A minibinder for an Immunity MXAN-0049 domain protein

The starting design is a 70-residue minibinder that rests its first helix, the following loop and a three-stranded sheet against the target, the Immunity MXAN-0049 protein domain-containing protein of Parasphingorhabdus halotolerans. Every structure and outcome here is computed, not measured.

Target: MSKEIVWASNAMINPAMLRPIRHDLAESGEINKQKSLLAAKENPQGKALSKEYFPDEIFVAKDANTNYENLPHLFYAYGYWVVSGEVADVMRQFDLGGCNLYPTNVFRKDRKTSIGDKWFCLNFGNVKQAFIGNESTAVSKFGSGTTDRWNAPTILKDGQLVVRSSALSGPDIWIDAKIFNIFFVSNRLARALKAAKVATPFGLKKCVIVG

Starting design: MLKKFHKDMLKLLNESTSDDDTEYDIIFVFKNGSIMAFQIPNFNKKFRKKLEKIIKKYKKDLEEVIIEEK

A model of the two together, with the target as the first chain:
């Protein structure tokens, strides 16, 4: 049952999401490098990007502390957000709009041994303009503040972020144009992720809804 | 190293003020293959000094720093 709740994820401001798992640029060539740079820049801003911007293989870096990483259901792999197959199965039941889940394979340092089963690069692909920075707490104005753009809190808590009720319409996962380094999910998606016991790495915090 | 870098950048972004609203994308390309991108405001003197300090701190780890006006 979806109720009037909007959830914000702390994943983009949480350094614990970083994993030393990388795309092999030598196999991608120069064009794939430029596409990787674009993906790293544009994906967090909600740009819908085609499959060619995302790697189909990623590898635990040779300089990582271990040969095997225990991977959470959501992590940042050196330029790309990655979700487990369990998360993807949940997400596909909802309105993804321009959001895409592009298959990838995750390998250990030996570049042969798979970690886990199914993984997907997450392209957020949706933008809403519902965030209200002036009513929010713990956020800071971007630049002089005249453009109504905001930096995320360093630590996200329930009740800090305020959104207009217009956030309740449209896709179930999105980036907001007015606040950097946060993505949002609908209550129905959040509840489904929690029911599937895969929500923990999302670090979901309740927003306040007005209007 | 990347966790500490990420924290340093988020702190810079949250402490920063600017008298101009020009928006830039900054993309850090690391020798280990990581790519991190941020949105930053116009470069006043104070912000530039702090950003340069971070870049110097991680110079041995960085392959390239790309700054693009939006």

The binder's first helix runs past target I13 and P15 toward S140 and N151, and the next loop meets target S144 to T147. The sheet covers the target helix bearing L37, K41 and Q45, and also reaches target Y78 and F142. Each variant is built on, and compared with, the best design so far, called the template. Replacements always refer to binder residues.

1. What impact do K3->R, L13->V and N14->H have on predicted binding strength? Predicted strength increases, and this variant becomes the template. Where the lysine simply lay against target P15, R3 also touches A16 and L18 and hydrogen bonds to the backbone of P15 and L18, despite the positive R19 nearby. V13 keeps the backbone hydrogen bond to target N151. The old asparagine bonded to target S140, whereas H14 nestles against V139, S140 and T154, bonding to S140 through its own backbone and to the backbone of A152. Either richer set of contacts could explain the gain.

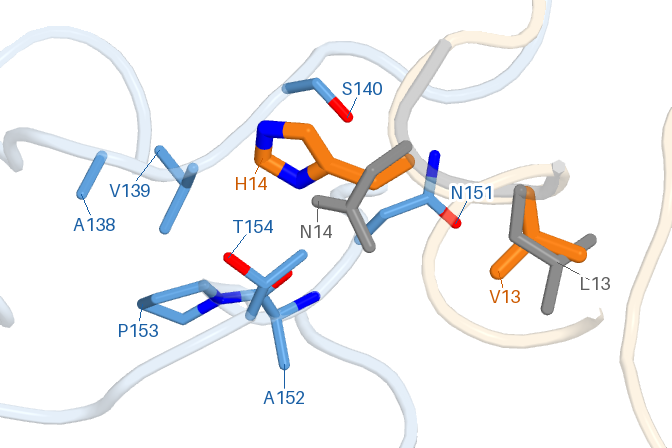
N14->H and L13->V near target V139, S140, N151, A152 and T154, with old side chains gray, new ones orange and target residues blue. The close-ups each come from a single predicted structure, whose polar contacts are dashed; a bond that most other predictions lack is treated as absent in the text.

2. Would H14->M be a gain or a loss for binding? A large predicted loss, so H14 stays. Methionine leans toward target I13 and A152, giving up the packing on V139, S140 and T154 and the hydrogen bond to A152. Binder H6 and V13 also lose hydrogen bonds. The site appears to suit a polar ring that can both pack and bond, which a flexible, nonpolar chain cannot replace.

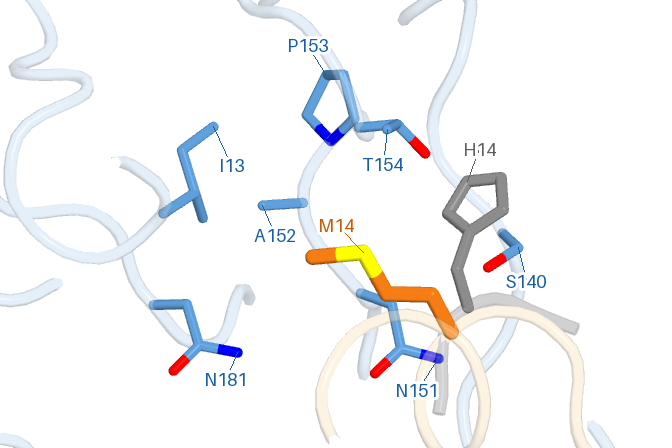
H14->M with target I13, S140, A152 and T154.

3. Is a variant with N32->I, A37->L and E64->M predicted to bind less well than the template? Yes, much weaker binding is predicted, and it is dropped. Binder N32 hydrogen bonded to target Y78 and, through its backbone, to R22; isoleucine loses both and rests on target D63. L37 in the binder lies against target K41 as the alanine did, while M64 gives up a salt bridge to target K33. Losing the polar anchor at position 32 is a plausible cause, though it is not tested alone.

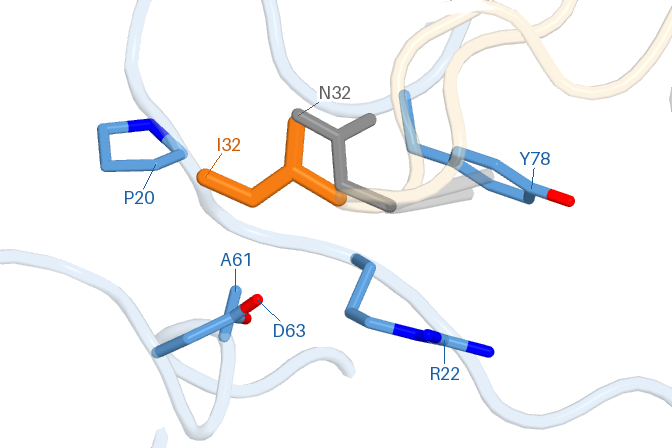
N32->I with target R22, D63 and Y78.

4. How do R3->M, D21->N and D25->R affect modelled binding strength? Predicted strength falls sharply, and the template stands. The variant cannot be placed reliably on the target, so only the old contacts offer clues. R3 bonded to the backbone of target P15 and L18, D21 to target S144 and T146, and D25 to target Q45. Methionine cannot make arginine's bonds, asparagine lacks aspartate's charge, and R25 may be repelled by target K41. Any of these could contribute.

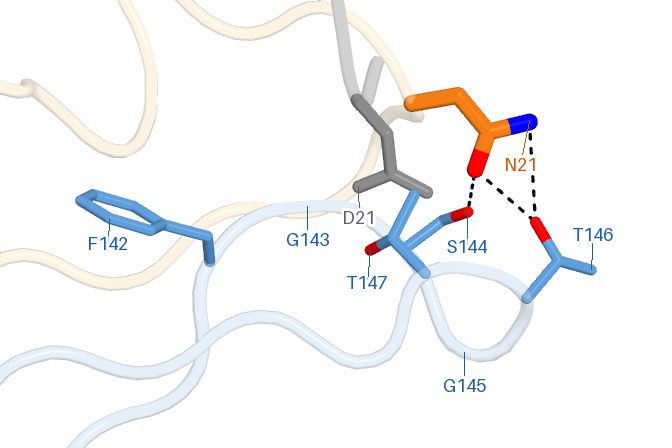
D21->N beside target S144, T146 and T147.

5. Do L2->F, H6->A and E64->Y add up to a gain or a loss? A large loss is predicted, and none is kept. F2 sits against target Y78 as the leucine did, and Y64 trades the salt bridge to target K33 for a hydrogen bond and packing. Binder H6 bonded to the backbone of target M12 and touched I13, P15 and L18, but alanine reaches only P15. That emptied space is the likeliest problem, though the other replacements may share the blame.

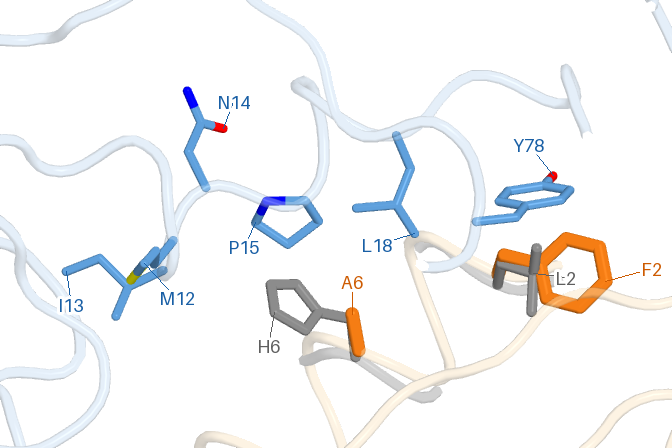
H6->A and L2->F with target M12, I13, P15, L18 and Y78.

6. Is the F47->E variant expected to bind less well than the template? No, better binding is predicted, and it becomes the new template. Position 47, in the binder's second helix, has no lasting contact with the target as either residue. Elsewhere, binder V13 settles against target N151 while R3, S18 and D21 each give up some contact. These shifts do not explain the improvement, which may arise within the binder itself.

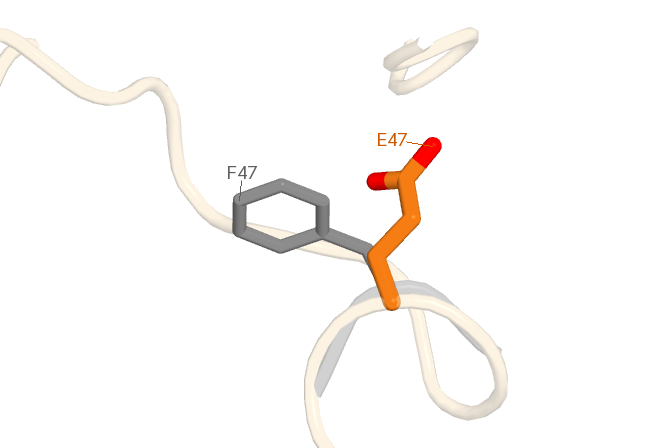
F47->E, with no target residue close enough to draw.

7. What do E15->D, S16->A and E52->K do to computed binding strength? Predicted strength is essentially unaffected, and they are not adopted. Binder positions 15 and 52 stay clear of the target, and position 16 only grazes target K141 before and after. Binder H14 leaves target V139 and moves its hydrogen bond from the backbone of A152 to that of A138, at no evident net cost.

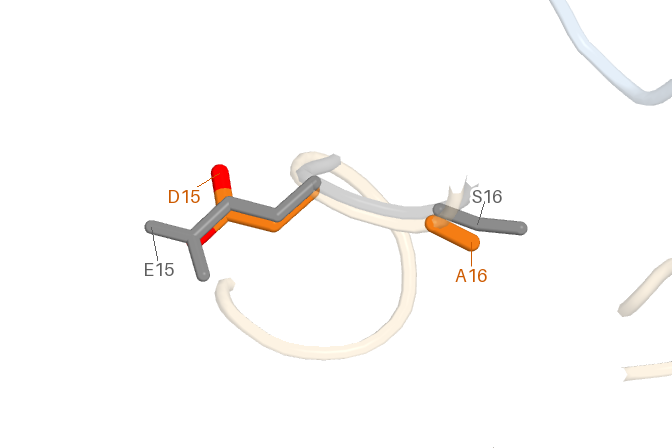
S16->A and E15->D, with no target residue near enough to show.

8. Is P41->W a gain or a loss? A predicted loss, so the proline remains. Binder P41, in the second strand, rests on target F142, and tryptophan extends that contact to G143. H14 shifts as in the previous variant, where the shift appeared harmless. The contacts thus leave the loss unexplained, although proline's compact, rigid ring may simply fit this spot better.

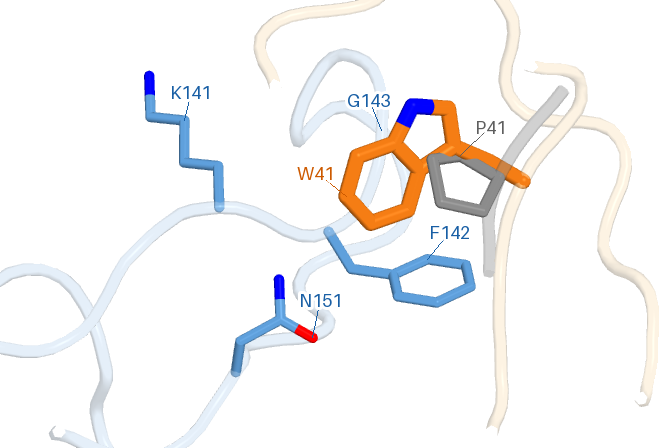
P41->W with target K141, F142 and G143.

9. Would one expect L2->H, D21->M and Q39->S to weaken binding? Yes, far weaker binding is expected, and the template is unchanged. H2 stays against target Y78 and adds a backbone hydrogen bond to it. S39 keeps touching target F180 but exchanges Q45 for F142. M21 merely brushes target S144 and T146, forfeiting the aspartate's hydrogen bonds. Because a carboxylate suits the hydroxyl and backbone NH groups of such a loop, its removal is the leading suspect.

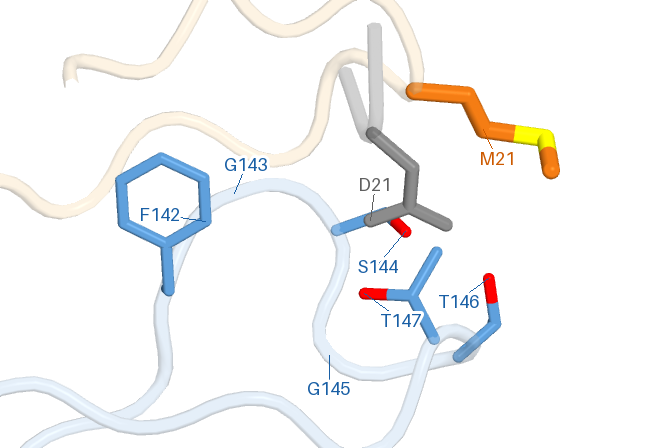
D21->M beside target S144, T146 and T147.

10. What is the impact of S16->A by itself? Predicted binding strength hardly moves, and the serine is retained. It only skimmed target K141, and alanine makes no persistent contact, so this binder loop position seems to contribute little.

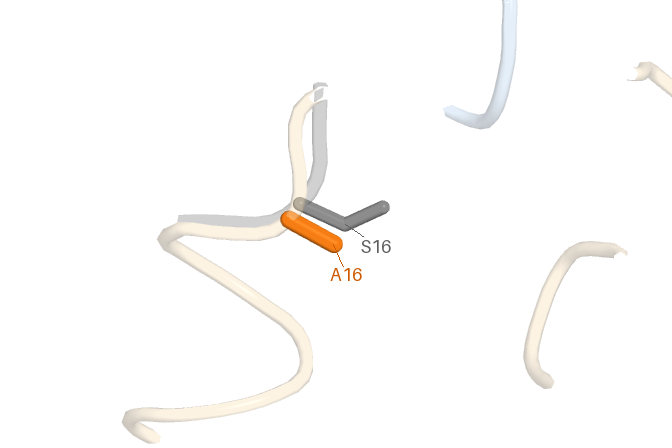
S16->A, with no target residue within drawing range.

11. Would D20->E, D21->N and I27->A bring a gain or a loss? A heavy predicted loss, and they are discarded. Binder D20 scarcely met target G143, and E20 has no stable contact. N21, though nearly the shape of aspartate, loses the bonds to target S144 and T146. A27 no longer covers target K41, and the binder's first helix loses contacts with target I13, P15 and N151. Every variant lacking D21 has fared much worse, which suggests its charge matters, but each carried other replacements too.

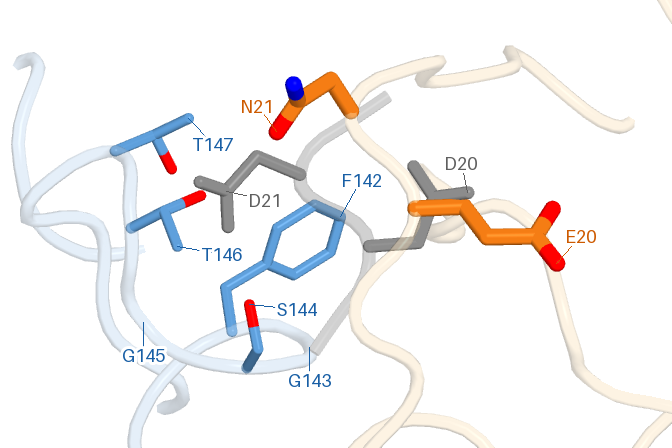
D21->N and D20->E near target G143, S144 and T146.

12. Is the E64->L variant predicted to bind less well than the template? No, comparable binding is expected, and the template is kept. The salt bridge to target K33 disappears, as does the contact between binder I66 and target L37. That bridge therefore seems dispensable, and its loss alone is unlikely to account for variants 3 and 5.

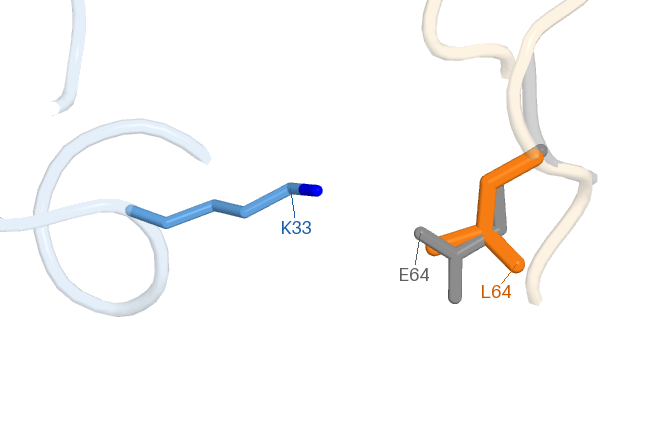
E64->L with target K33.

13. How does modelled binding strength respond to S34->A, M36->L and V65->I? It is predicted to increase, and this variant takes over as the template. A34 lies against target Y78 as the serine did. Binder M36 packed against target L18, whereas leucine only grazes L18 and Y76, and position 65 remains off the interface. The contacts offer no clear explanation. Better packing within the binder's sheet is possible, but no single replacement can be credited.

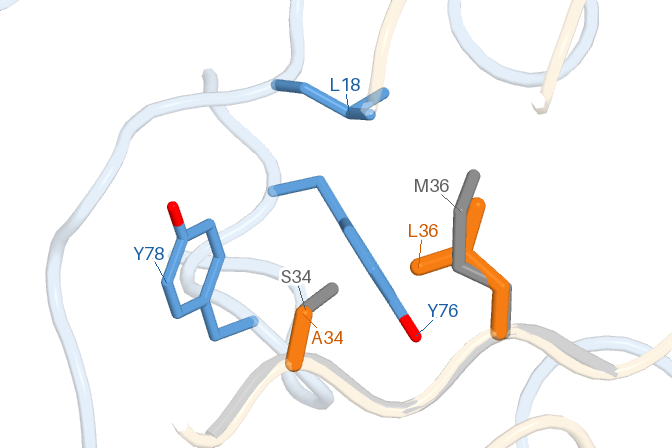
M36->L and S34->A with target L18, Y76 and Y78.

14. Is the reversion V13->L a gain or a loss? Neither one, by prediction, so valine stays. Leucine gives up the packing against target N151 but keeps the backbone hydrogen bond, which needs no particular side chain. This suggests that the gain in variant 1 owed more to binder R3 or H14.

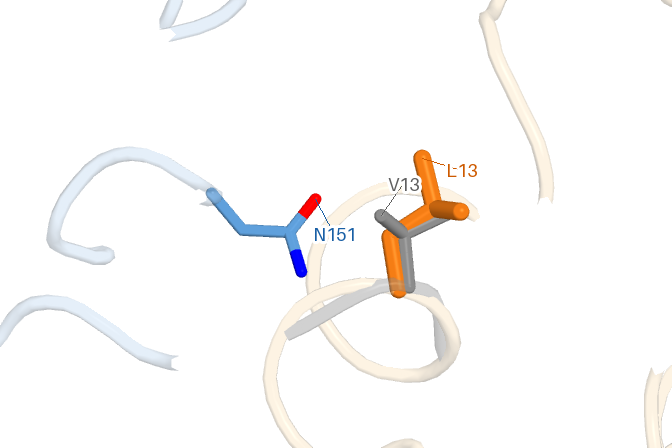
V13->L with target N151.

15. Is weaker binding expected with R3->S, V13->T and S18->Y? Yes, weaker binding is predicted, and they are set aside. S3 still bonds to the backbone of target P15 but no longer packs against P15 and A16. T13 retains the backbone bond to target N151 without the packing, and Y18 gains a firmer contact with target G143. Since leucine shed the same N151 packing harmlessly, the shortened side chain at position 3 is a reasonable suspect, though unproven.

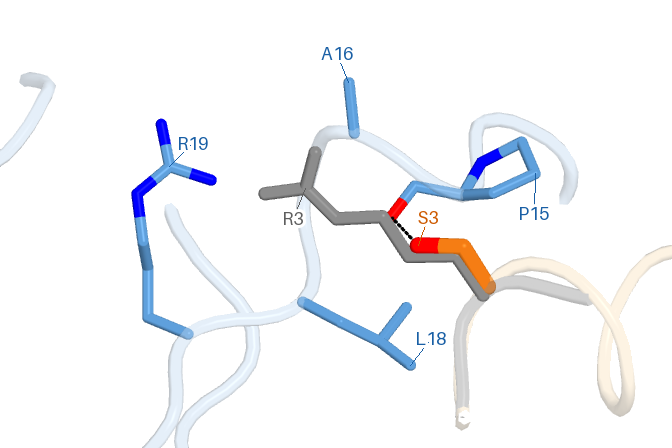
R3->S with target P15, A16, L18 and R19.

16. What effect do L2->P, E23->I and D25->E have on computed binding strength? Little is predicted, and the template holds. P2 still touches target Y78. I23 stays on target F142 but loses F180 and the salt bridge to R149, while E25 keeps the hydrogen bond to target Q45 and adds a salt bridge to K41. The bridges may offset each other, or neither may matter much.

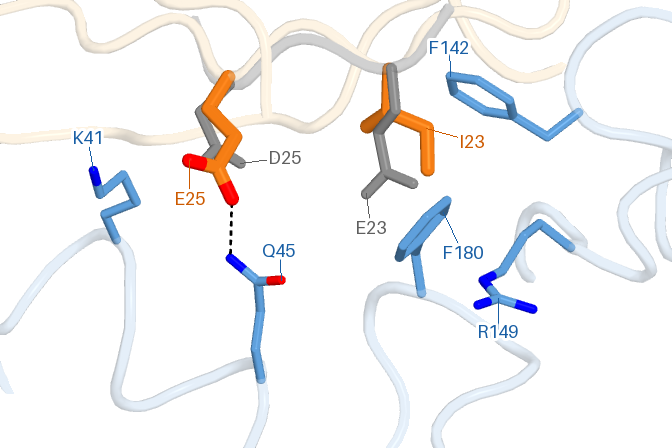
D25->E and E23->I with target K41, Q45, F142, R149 and F180.

The best design overall is variant 13, which carries K3->R, L13->V, N14->H, S34->A, M36->L, F47->E and V65->I. It is predicted to bind far better than the starting design, with a confidently modelled interface.

Final design: MLRKFHKDMLKLVHESTSDDDTEYDIIFVFKNGAILAFQIPNFNKKERKKLEKIIKKYKKDLEEIIIEEK

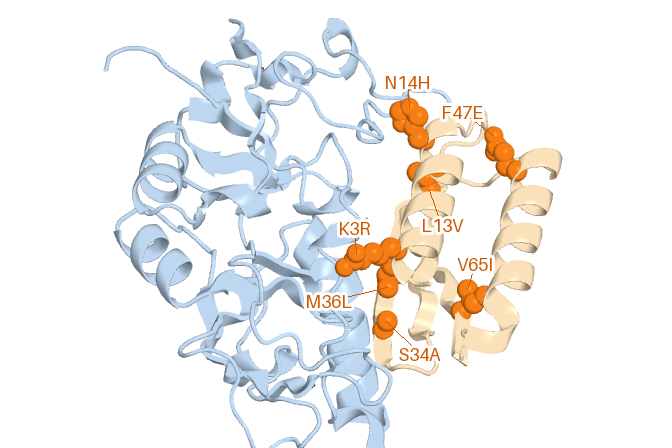
The whole final complex, with the target pale blue, the binder pale orange and side chains that differ from the start as orange spheres.

The predictions favor a binder that hydrogen bonds to this target's loops while packing closely around them. The clearest preference is for histidine over methionine at binder position 14, against target V139, S140, A152 and T154. Variants with several replacements also point to aspartate at 21 for target S144 and T146, histidine at 6 and arginine at 3 around target P15, and asparagine at 32 for target R22 and Y78.

Along the sheet, the favored designs keep binder I35 against target L37 and A40, I27 and an acid at 25 by target K41, and proline rather than tryptophan at 41 by target F142. Glutamate is preferred to phenylalanine at binder position 47, away from the interface, while positions 13, 16 and 64 tolerate some change. The main things the predictions disfavor are replacing the polar anchors with nonpolar side chains and removing the charge at position 21.